# How a helical minibinder met a Turicimonas methyltransferase

The starting design was a 63-residue minibinder that laid two helices against its target, the methylated-DNA--[protein]-cysteine S-methyltransferase from Turicimonas.

Target sequence: MIKLKKYFLAQGHELALGELDGKLCLSDWIYSKNIKKKAQTLAKTYKTSYQYTDTPLLNEAAKQLDQYFIGRRKVFELPLLLTGTEFQNQVWQMLQNIPYGELWSYKHLAARMGNPEKFRAVANANGKNPLPFIIPCHRVIANNGTLGGYSLGTELKQFLINMEFDAENYEFNLTGE

Starting binder sequence: SNKEILKILRKEQEKYWKKLAKVVMAIDDTGSSKRLKELRKERDEIIKVGAILFNAIKRVEAQ

Folding the sequences together gives this model.
Amino acid sequence: MIKLKKYFLAQGHELALGELDGKLCLSDWIYSKNIKKKAQTLAKTYKTSYQYTDTPLLNEAAKQLDQYFIGRRKVFELPLLLTGTEFQNQVWQMLQNIPYGELWSYKHLAARMGNPEKFRAVANANGKNPLPFIIPCHRVIANNGTLGGYSLGTELKQFLINMEFDAENYEFNLTGE
Amino acid sequence: SNKEILKILRKEQEKYWKKLAKVVMAIDDTGSSKRLKELRKERDEIIKVGAILFNAIKRVEAQ
Repeated sequence: MIKLKKYFLAQGHELALGELDGKLCLSDWIYSKNIKKKAQTLAKTYKTSYQYTDTPLLNEAAKQLDQYFIGRRKVFELPLLLTGTEFQNQVWQMLQNIPYGELWSYKHLAARMGNPEKFRAVANANGKNPLPFIIPCHRVIANNGTLGGYSLGTELKQFLINMEFDAENYEFNLTGE
Repeated sequence: SNKEILKILRKEQEKYWKKLAKVVMAIDDTGSSKRLKELRKERDEIIKVGAILFNAIKRVEAQ
């Protein structure tokens, strides 16, 4: 059974988290009307149901996300279940090699995966990331400077880039100041 | 008007993303540690400008 949690960050934004069998499988920005559809799709894939209930893992993931959004956490330490095609899972795994506060191009990410010409497919997979924030799809930018391929919208991507760049020196980042 | 200000700021935001992409691509391509240090400084300056621009857009939108 997939177990879901909704909660508010200190900044007032609502997040959703999901786990299956002790591994985190879903994170999302709750303002998206797609959270129910994402949970239903995931439940169908694993031939199970879902329910809203807290777990030790979901509470730990929420704690790490709280720390991340206030600039005190740079690395997530959570067990992950990646639910995608073999290619999508490879992209999401490679994304985890991008350090906090750094940026790669999609061309560079595709090259690191051994196939630099597949950067458009890599961008598509990046946009399908089921675990934004935790898997850092916001740390990759288009080769031509467009904002394509980010699952939670361009505004949030730019906020996360700014936050990670200047978490220590960006006095008004986290409060909207 | 706020609409006109936002149009100008969003056009500057497009220029910002193009500048950032160029420097990130150059960082990816360089093998020189001296050149890499210079490019990372340039990237950081671009990101600082981008953060100011983002906050300006948010202030105008809140009005």

All structures here were computed, and each change in binding reflects how a structure prediction model judged that variant's interface, with nothing measured experimentally.

Binder helix 1 ran from a target helix across to a pair of target loops. Its Y16 and W17 rested on target Q158, with W17 also reaching target G145, L147 and I161. Binder L20 and V24 covered the hydrophobic target residues L103 and I141. Farther along, binder M25 lay against target N143, and binder D28 hydrogen-bonded to target S105 beside H108.

Binder helix 2 followed the target helix. Its D44, I47 and K48 gathered around target F165, while its F54 sat against target E155, Q158 and F159. Binder K58 formed a salt bridge with target E155.

## The target loops and the flanking salt bridges

The first mutant, Y16F/M25N, had a much higher predicted affinity than the starting design. Both substitutions lay in helix 1. Binder F16 leaned on target Q158 as the tyrosine had, so that contact did not need the hydroxyl. At binder position 25, methionine had simply rested against target N143, whereas asparagine hydrogen-bonded to that residue's backbone and to target S105. A short amide plausibly suits these polar loops, although the credit cannot be divided between the substitutions. Helix 2 also rearranged its contacts around target F165, and binder R40 gained a salt bridge to target E102. This mutant became the parent, the design on which further substitutions were made.

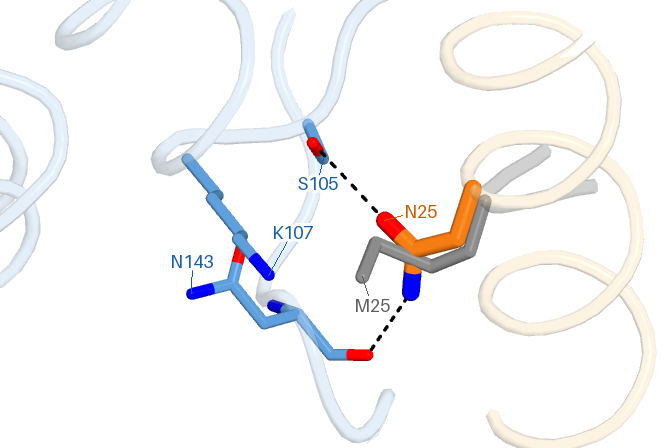
Binder M25N is shown beside target S105, K107 and N143, with the old side chain in gray, the new one in orange and target residues in blue. Here and below, any dashes link polar atoms that lie close in one sampled model; the text goes by what most predictions agree on, which may be fewer bonds.

With D44S/K58P/R59S, all in helix 2, predicted affinity was far lower. In the parent, binder K58 and R59 had formed salt bridges with target E155 and E168, while binder D44 only grazed target F165. The mutant could not be placed reliably, so its contacts are unknown. Removing two positive charges opposite acidic residues was probably costly, and proline may also have distorted the helix.

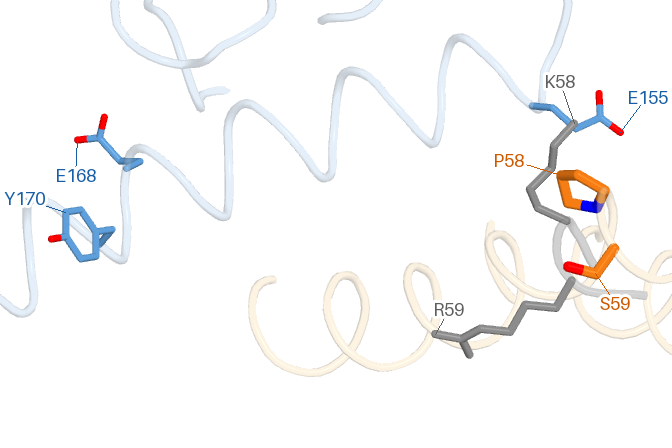
Binder K58P and R59S are shown with target E155, E168 and Y170.

K18I/R40I lowered predicted affinity. In helix 1, I18 settled against target G145, which the lysine had only brushed. In helix 2, I40 gave up the salt bridge to target E102 and found no lasting partner. The likely reading is that a little nonpolar contact with a glycine did not repay the lost charge pair.

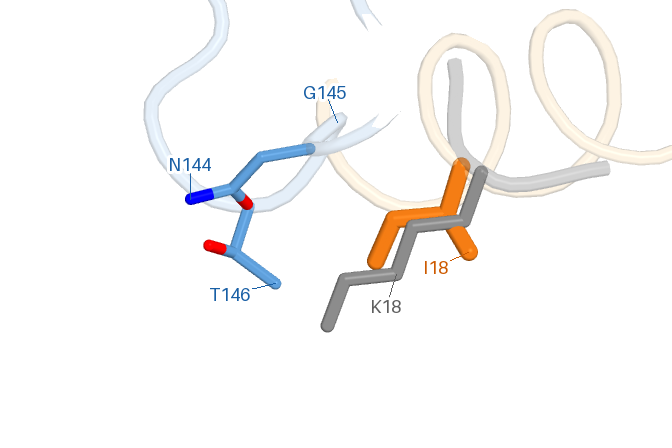
Binder K18I is shown beside target N144, G145 and T146.

Predicted affinity was higher for R10Y/Q13N/D28E, a set of helix 1 substitutions. Binder position 10 had no stable contact before or after. Binder N13 hydrogen-bonded to target Q158, which the longer glutamine had scarcely met. Binder E28 kept the aspartate's hydrogen bonds to target S105, including the one to its backbone, and still lay against target H108. It also added packing against S105, perhaps through its extra methylene, while binder N25 lost its bond to that serine. Either N13 or E28 could explain the gain, and all three substitutions were carried into the new parent.

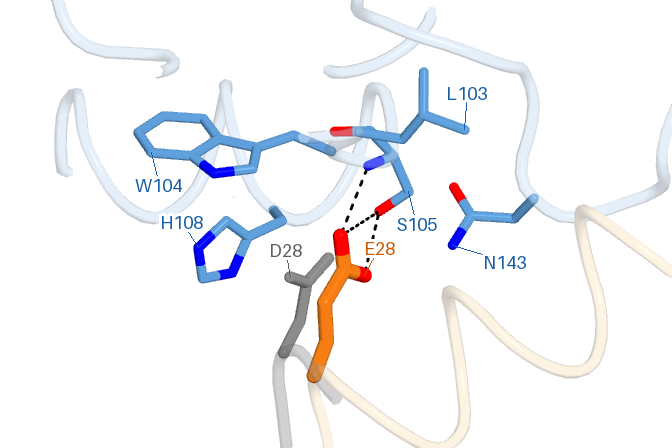
Binder D28E is shown among target L103, W104, S105, H108 and N143.

The N25E/E28Q mutant came out lower in predicted affinity than this parent. Binder E25 lost the hydrogen bond to the backbone of target N143 and only skimmed target S105 and K107. Binder Q28 still bonded to target S105 and also reached the backbone of target L103. Because position 28 stayed well engaged, suspicion falls on position 25, where a carboxylate cannot donate a hydrogen bond as an amide can. The loss of charge at 28 may have contributed too.

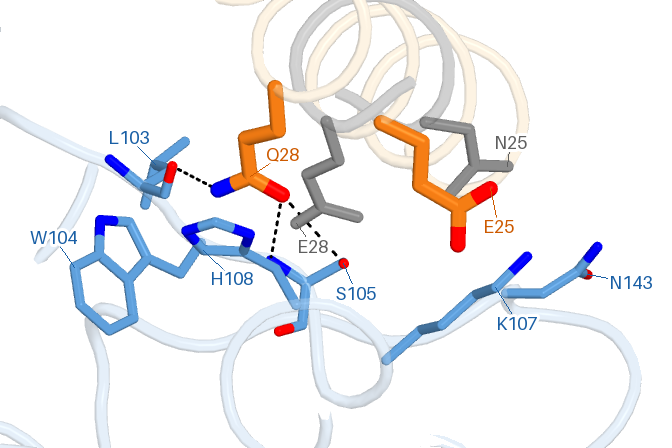
Binder N25E and E28Q are shown with target L103, S105, K107, H108 and N143.

## Along the target helix and at the S105 loop

A51H, a single substitution in helix 2, reduced predicted affinity. Histidine lay against target N162 just as alanine had, so the contacts do not explain the drop. The larger, polar ring may have been harder to accommodate while gaining no new partner.

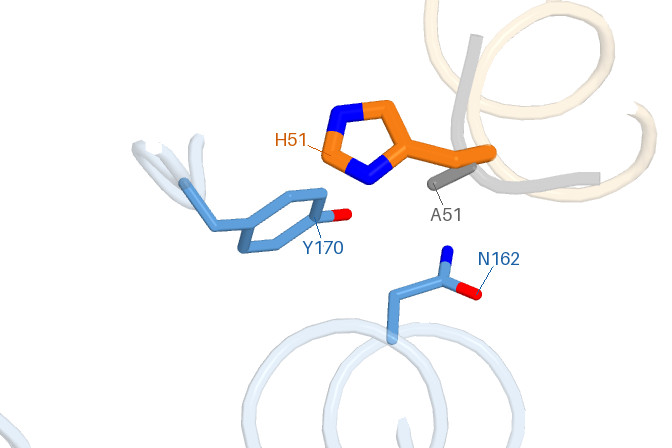
Binder A51H is shown near target N162 and Y170.

E28L alone sent predicted affinity much lower. The leucine rested on target W104 and H108, but the hydrogen bonds from position 28 to target S105 were gone. Binder N25 regained its own bond to that serine without rescuing the design. Leucine and glutamate are broadly similar in size, which suggests that this site depends on polar chemistry as well as on filling space.

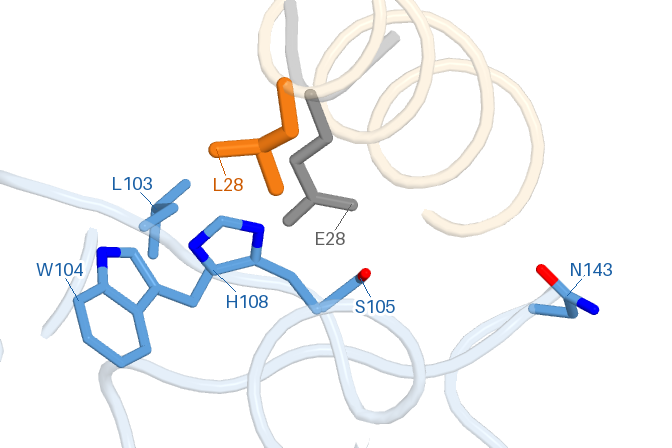
Binder E28L is shown with target W104, S105, H108 and their neighbors.

For F16R/N55Q, predicted affinity fell steeply. Binder F16 had covered target Q158, and binder N55 in helix 2 had lain against target Y170. Neither replacement held a stable contact, and binder L20 also came away from target I141. Trading a flat ring for a flexible, charged chain may have loosened the seating of helix 1, although the effect of N55Q cannot be separated out.

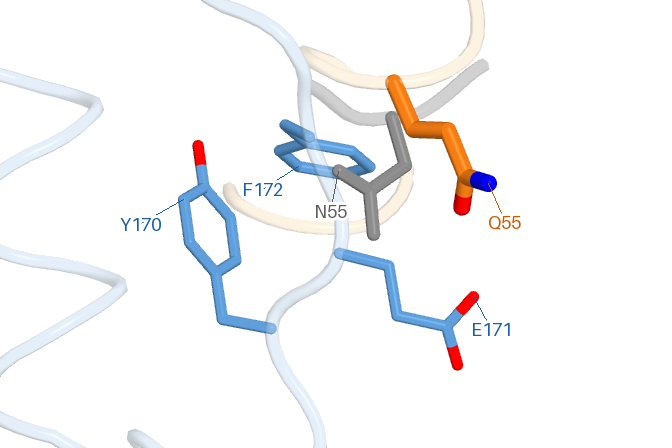
Binder N55Q is shown beside target Y170, E171 and F172.

A21L/F54I/K58W gave a lower predicted affinity. In helix 1, L21 made fuller contact with target I141, A142 and N143 than alanine had, but binder N25 lost its hydrogen bond to that loop. In helix 2, I54 kept target E155 and Q158 while losing the aromatic target residues F159 and Y170. Binder W58 touched target F159 and exchanged the salt bridge with target E155 for a hydrogen bond. The added bulk apparently did not make up for the specific interactions given away.

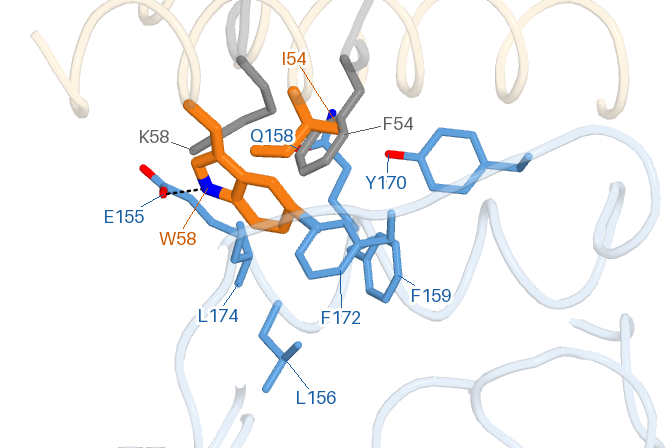
Binder F54I and K58W are shown with target E155, Q158, F159, Y170 and F172.

## Helix 1 against the S105 and N143 loops

The charge reversal E28K left predicted affinity far below the parent's. No trustworthy bound arrangement emerged for this mutant. The parent's glutamate could accept hydrogen bonds from both the backbone and the hydroxyl of target S105, whereas a charged lysine side chain can only donate. Together with E28L, this points to a preference for an acceptor at binder position 28.

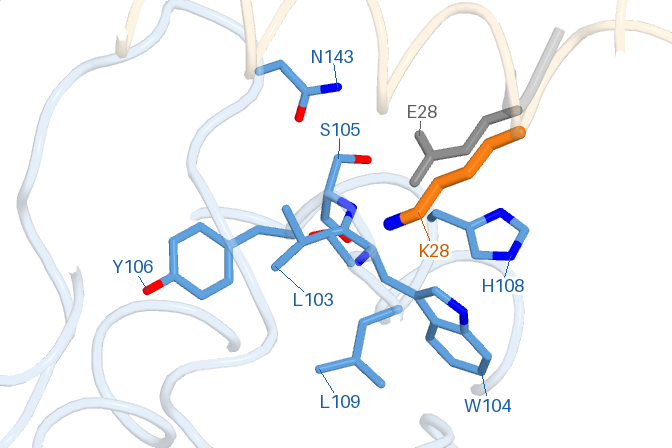
Binder E28K is laid onto the parent's pose, near target W104, S105, Y106 and H108.

N13R/A21T/D44N also produced a large fall in predicted affinity. In the parent, binder N13 had bonded to target Q158, A21 had lightly touched the target loop from I141 to G145, and D44 had rested on target F165. The mutant's position on the target was too uncertain to read contacts from. A long arginine might not reproduce the asparagine's bond, and β-branched threonine favors helices less than alanine does, but no single cause can be assigned.

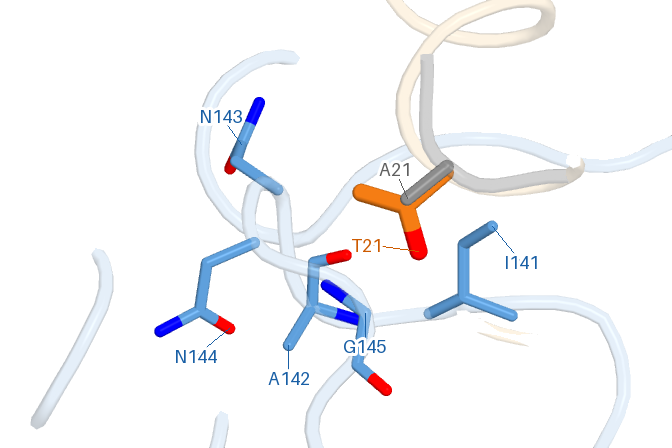
Binder A21T is laid onto the parent's pose, beside the target loop from I141 to G145.

Predicted affinity went down with A21V/N25Q. Like the earlier leucine, binder V21 pressed against target I141, A142 and N143. Binder Q25 lost the backbone hydrogen bond to target N143 and made only glancing contact with target S105. In both mutants, then, more packing at position 21 came with the loss of that bond. A larger residue there may hold the loop away, or glutamine may simply have been too long to position its amide.

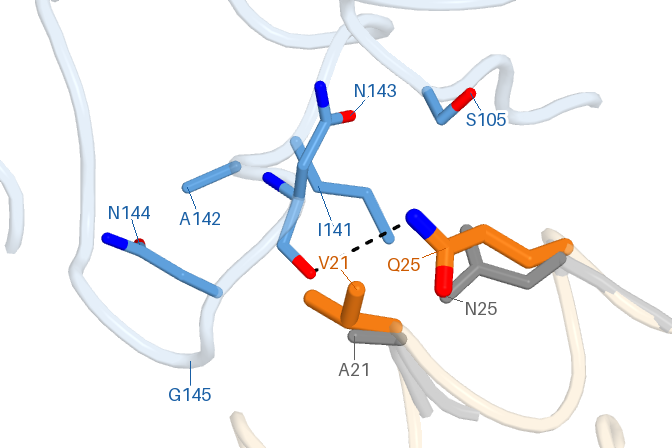
Binder A21V and N25Q are shown with target S105 and the loop from I141 to G145.

K18L/E28P was lower than the parent in predicted affinity. Binder L18, like the lysine, hardly engaged target N144 and G145. Binder P28 kept contact with target H108 but lost the hydrogen bonds to target S105, which bonded to binder N25 instead. This again fits a preference for an acceptor at 28, though the contacts do not explain why this mutant suffered less than E28L.

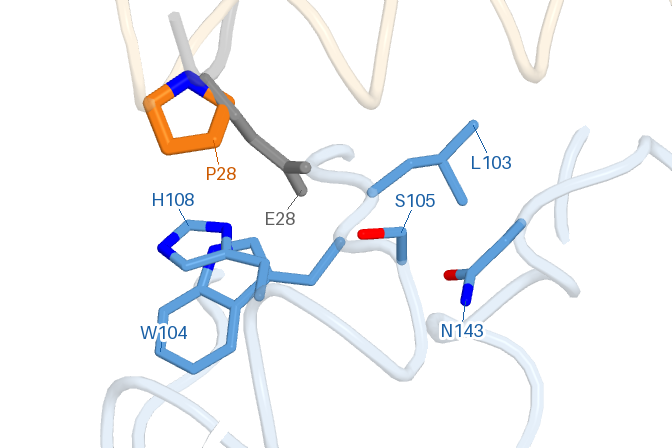
Binder E28P is shown near target W104, S105 and H108.

## The face of helix 2 and the S105 contact

G50L/R59K, both in helix 2, made predicted affinity much lower. Binder position 59 had no lasting target contact with either side chain, and L50 remained only marginally in touch with target Q158 and N162. The visible loss was on the other helix, where binder F16 left target Q158. A leucine in place of glycine may have crowded the neighboring binder residues, although it was not tested alone.

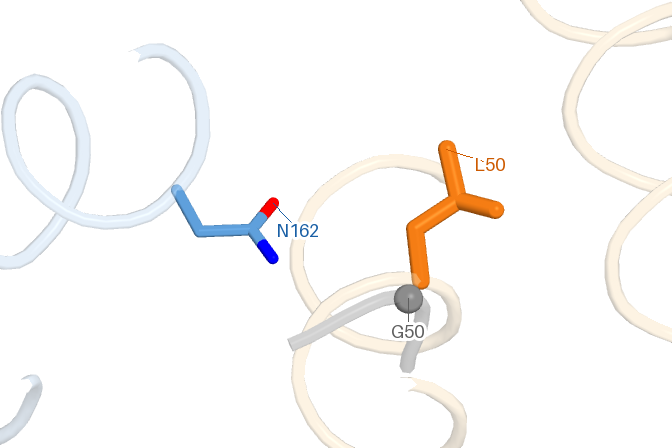
Binder G50L is shown beside target N162.

With E28D/N55D, predicted affinity dropped. Returning binder position 28 to aspartate preserved the hydrogen bonds to target S105 but gave up glutamate's packing against it. In helix 2, both D55 and the neighboring F54 lost contact with target Y170. The result agrees with glutamate being the better length at 28, but the loosening around Y170 could equally account for it.

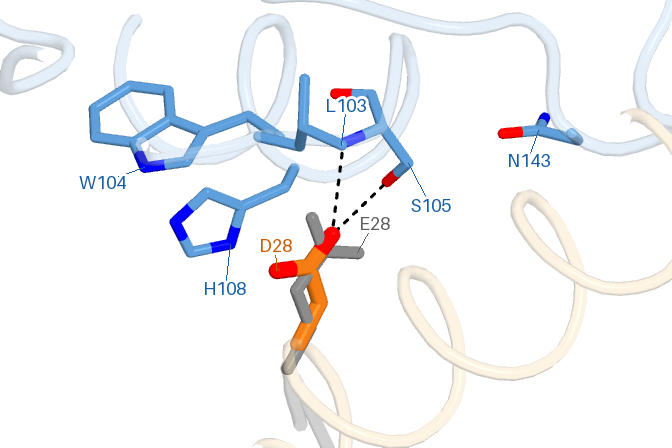
Binder E28D is shown among target L103, W104, S105 and H108.

K48A, on its own in helix 2, raised predicted affinity. The parent's lysine had lain against target F165, whereas alanine only brushed target A167, so added contact does not explain the gain. Alanine may have stabilized the helix, or spared the interface the cost of confining a flexible, charged chain beside an aromatic ring. K48A was kept, and this mutant became the parent.

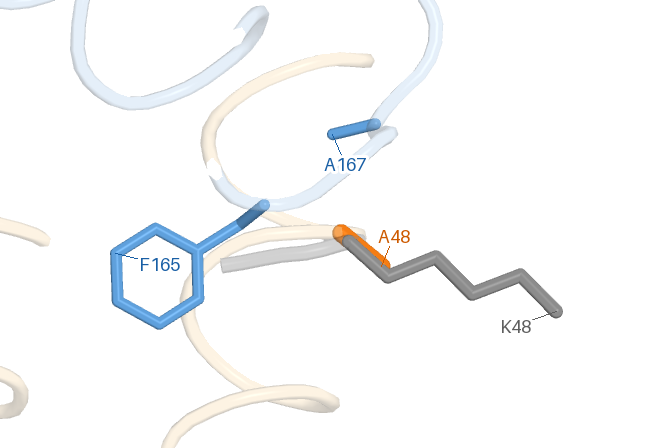
Binder K48A is shown with target F165 and A167.

## The hydrophobic patch and target Q158

Against that parent, W17Q/L20H/E28S had a far lower predicted affinity. Binder W17 had spanned target L147, K157, Q158 and I161, binder L20 had covered target L103 and I141, and binder E28 had held target S105. The prediction did not settle on a dependable complex. Making two central hydrophobic residues polar while shortening position 28 probably removed much of the grip of helix 1, though their separate costs remain unknown.

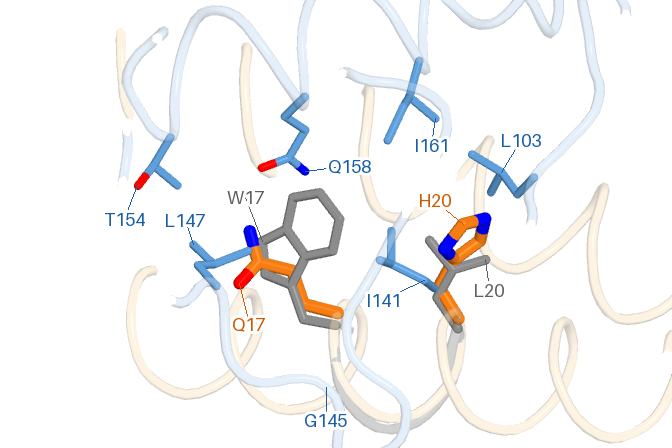
Binder W17Q and L20H are laid onto the parent's pose, with target L103, I141, L147, Q158 and I161.

Predicted affinity was sharply lower after N13H. Histidine still hydrogen-bonded to target Q158, but contacts changed on helix 2. The backbone of binder G50 lost its own bond to Q158, binder F54 left target F159, and binder D44 replaced R43 against target F165. Since both binder helices met Q158, a bulkier partner on one side may have disturbed the geometry on the other. Keeping a local hydrogen bond did not ensure that the network around it survived.

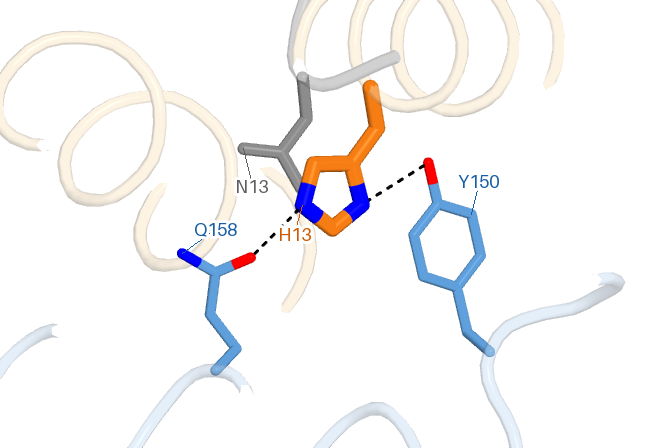
Binder N13H is shown near target Y150 and Q158.

F16G brought a large decrease in predicted affinity. Without a side chain, binder position 16 no longer covered target Q158. Binder W17 also lost target K157, and binder L20 lost target I141, as it had in the mutant containing F16R. The ring therefore seems to have helped seat its neighbors, and glycine may additionally have weakened the helix.

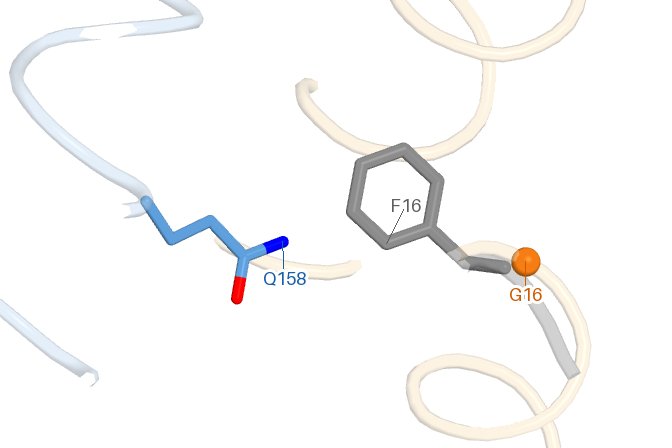
Binder F16G is shown beside target Q158.

## The interface as a whole

The best design was the K48A mutant, which carried R10Y/Q13N/Y16F/M25N/D28E/K48A relative to the start. Its predicted affinity was much higher than that of the starting design, and its interface was modelled with confidence.

Final binder sequence: SNKEILKILYKENEKFWKKLAKVVNAIEDTGSSKRLKELRKERDEIIAVGAILFNAIKRVEAQ

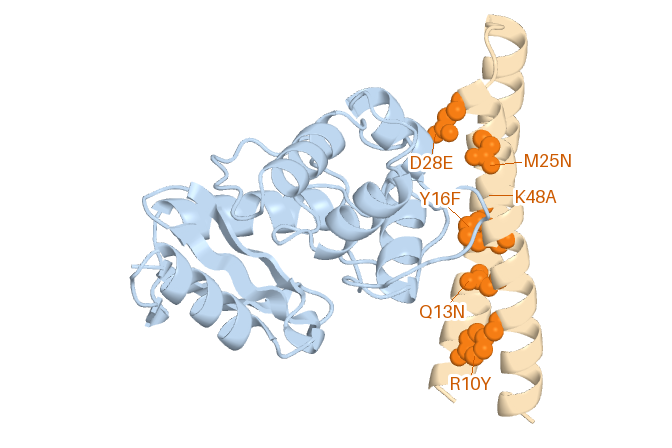
The whole final complex is shown with the target in pale blue, the binder in pale orange and the side chains that differ from the start as orange spheres.

At the target loops, the predictions favored a hydrophobic center with well-fitted polar residues beside it. Binder W17, L20 and V24 covered the patch formed by target L103, I141, L147 and I161. A short amide at binder position 25 met the backbone of target N143, and an acceptor at 28, with glutamate in the best designs, engaged target S105.

Along the target helix, they favored surrounding Q158 with asparagine at binder position 13, aromatic rings at 16 and 54, and glycine at 50. Binder R43 and I47 covered target F165, and the positive charges of R43 and K58 paired with target E102 and E155. Alanine was preferred to lysine at binder position 48 and to histidine at 51.

The clearest things to avoid, each shown by a single substitution, were leucine or lysine at binder position 28, histidine at 13, and removal of the ring at 16. Less directly, because the substitutions came in groups, the predictions also disfavored extra bulk at 21 or 50, polar residues at 17 and 20, proline within the helices, and loss of the flanking salt bridges.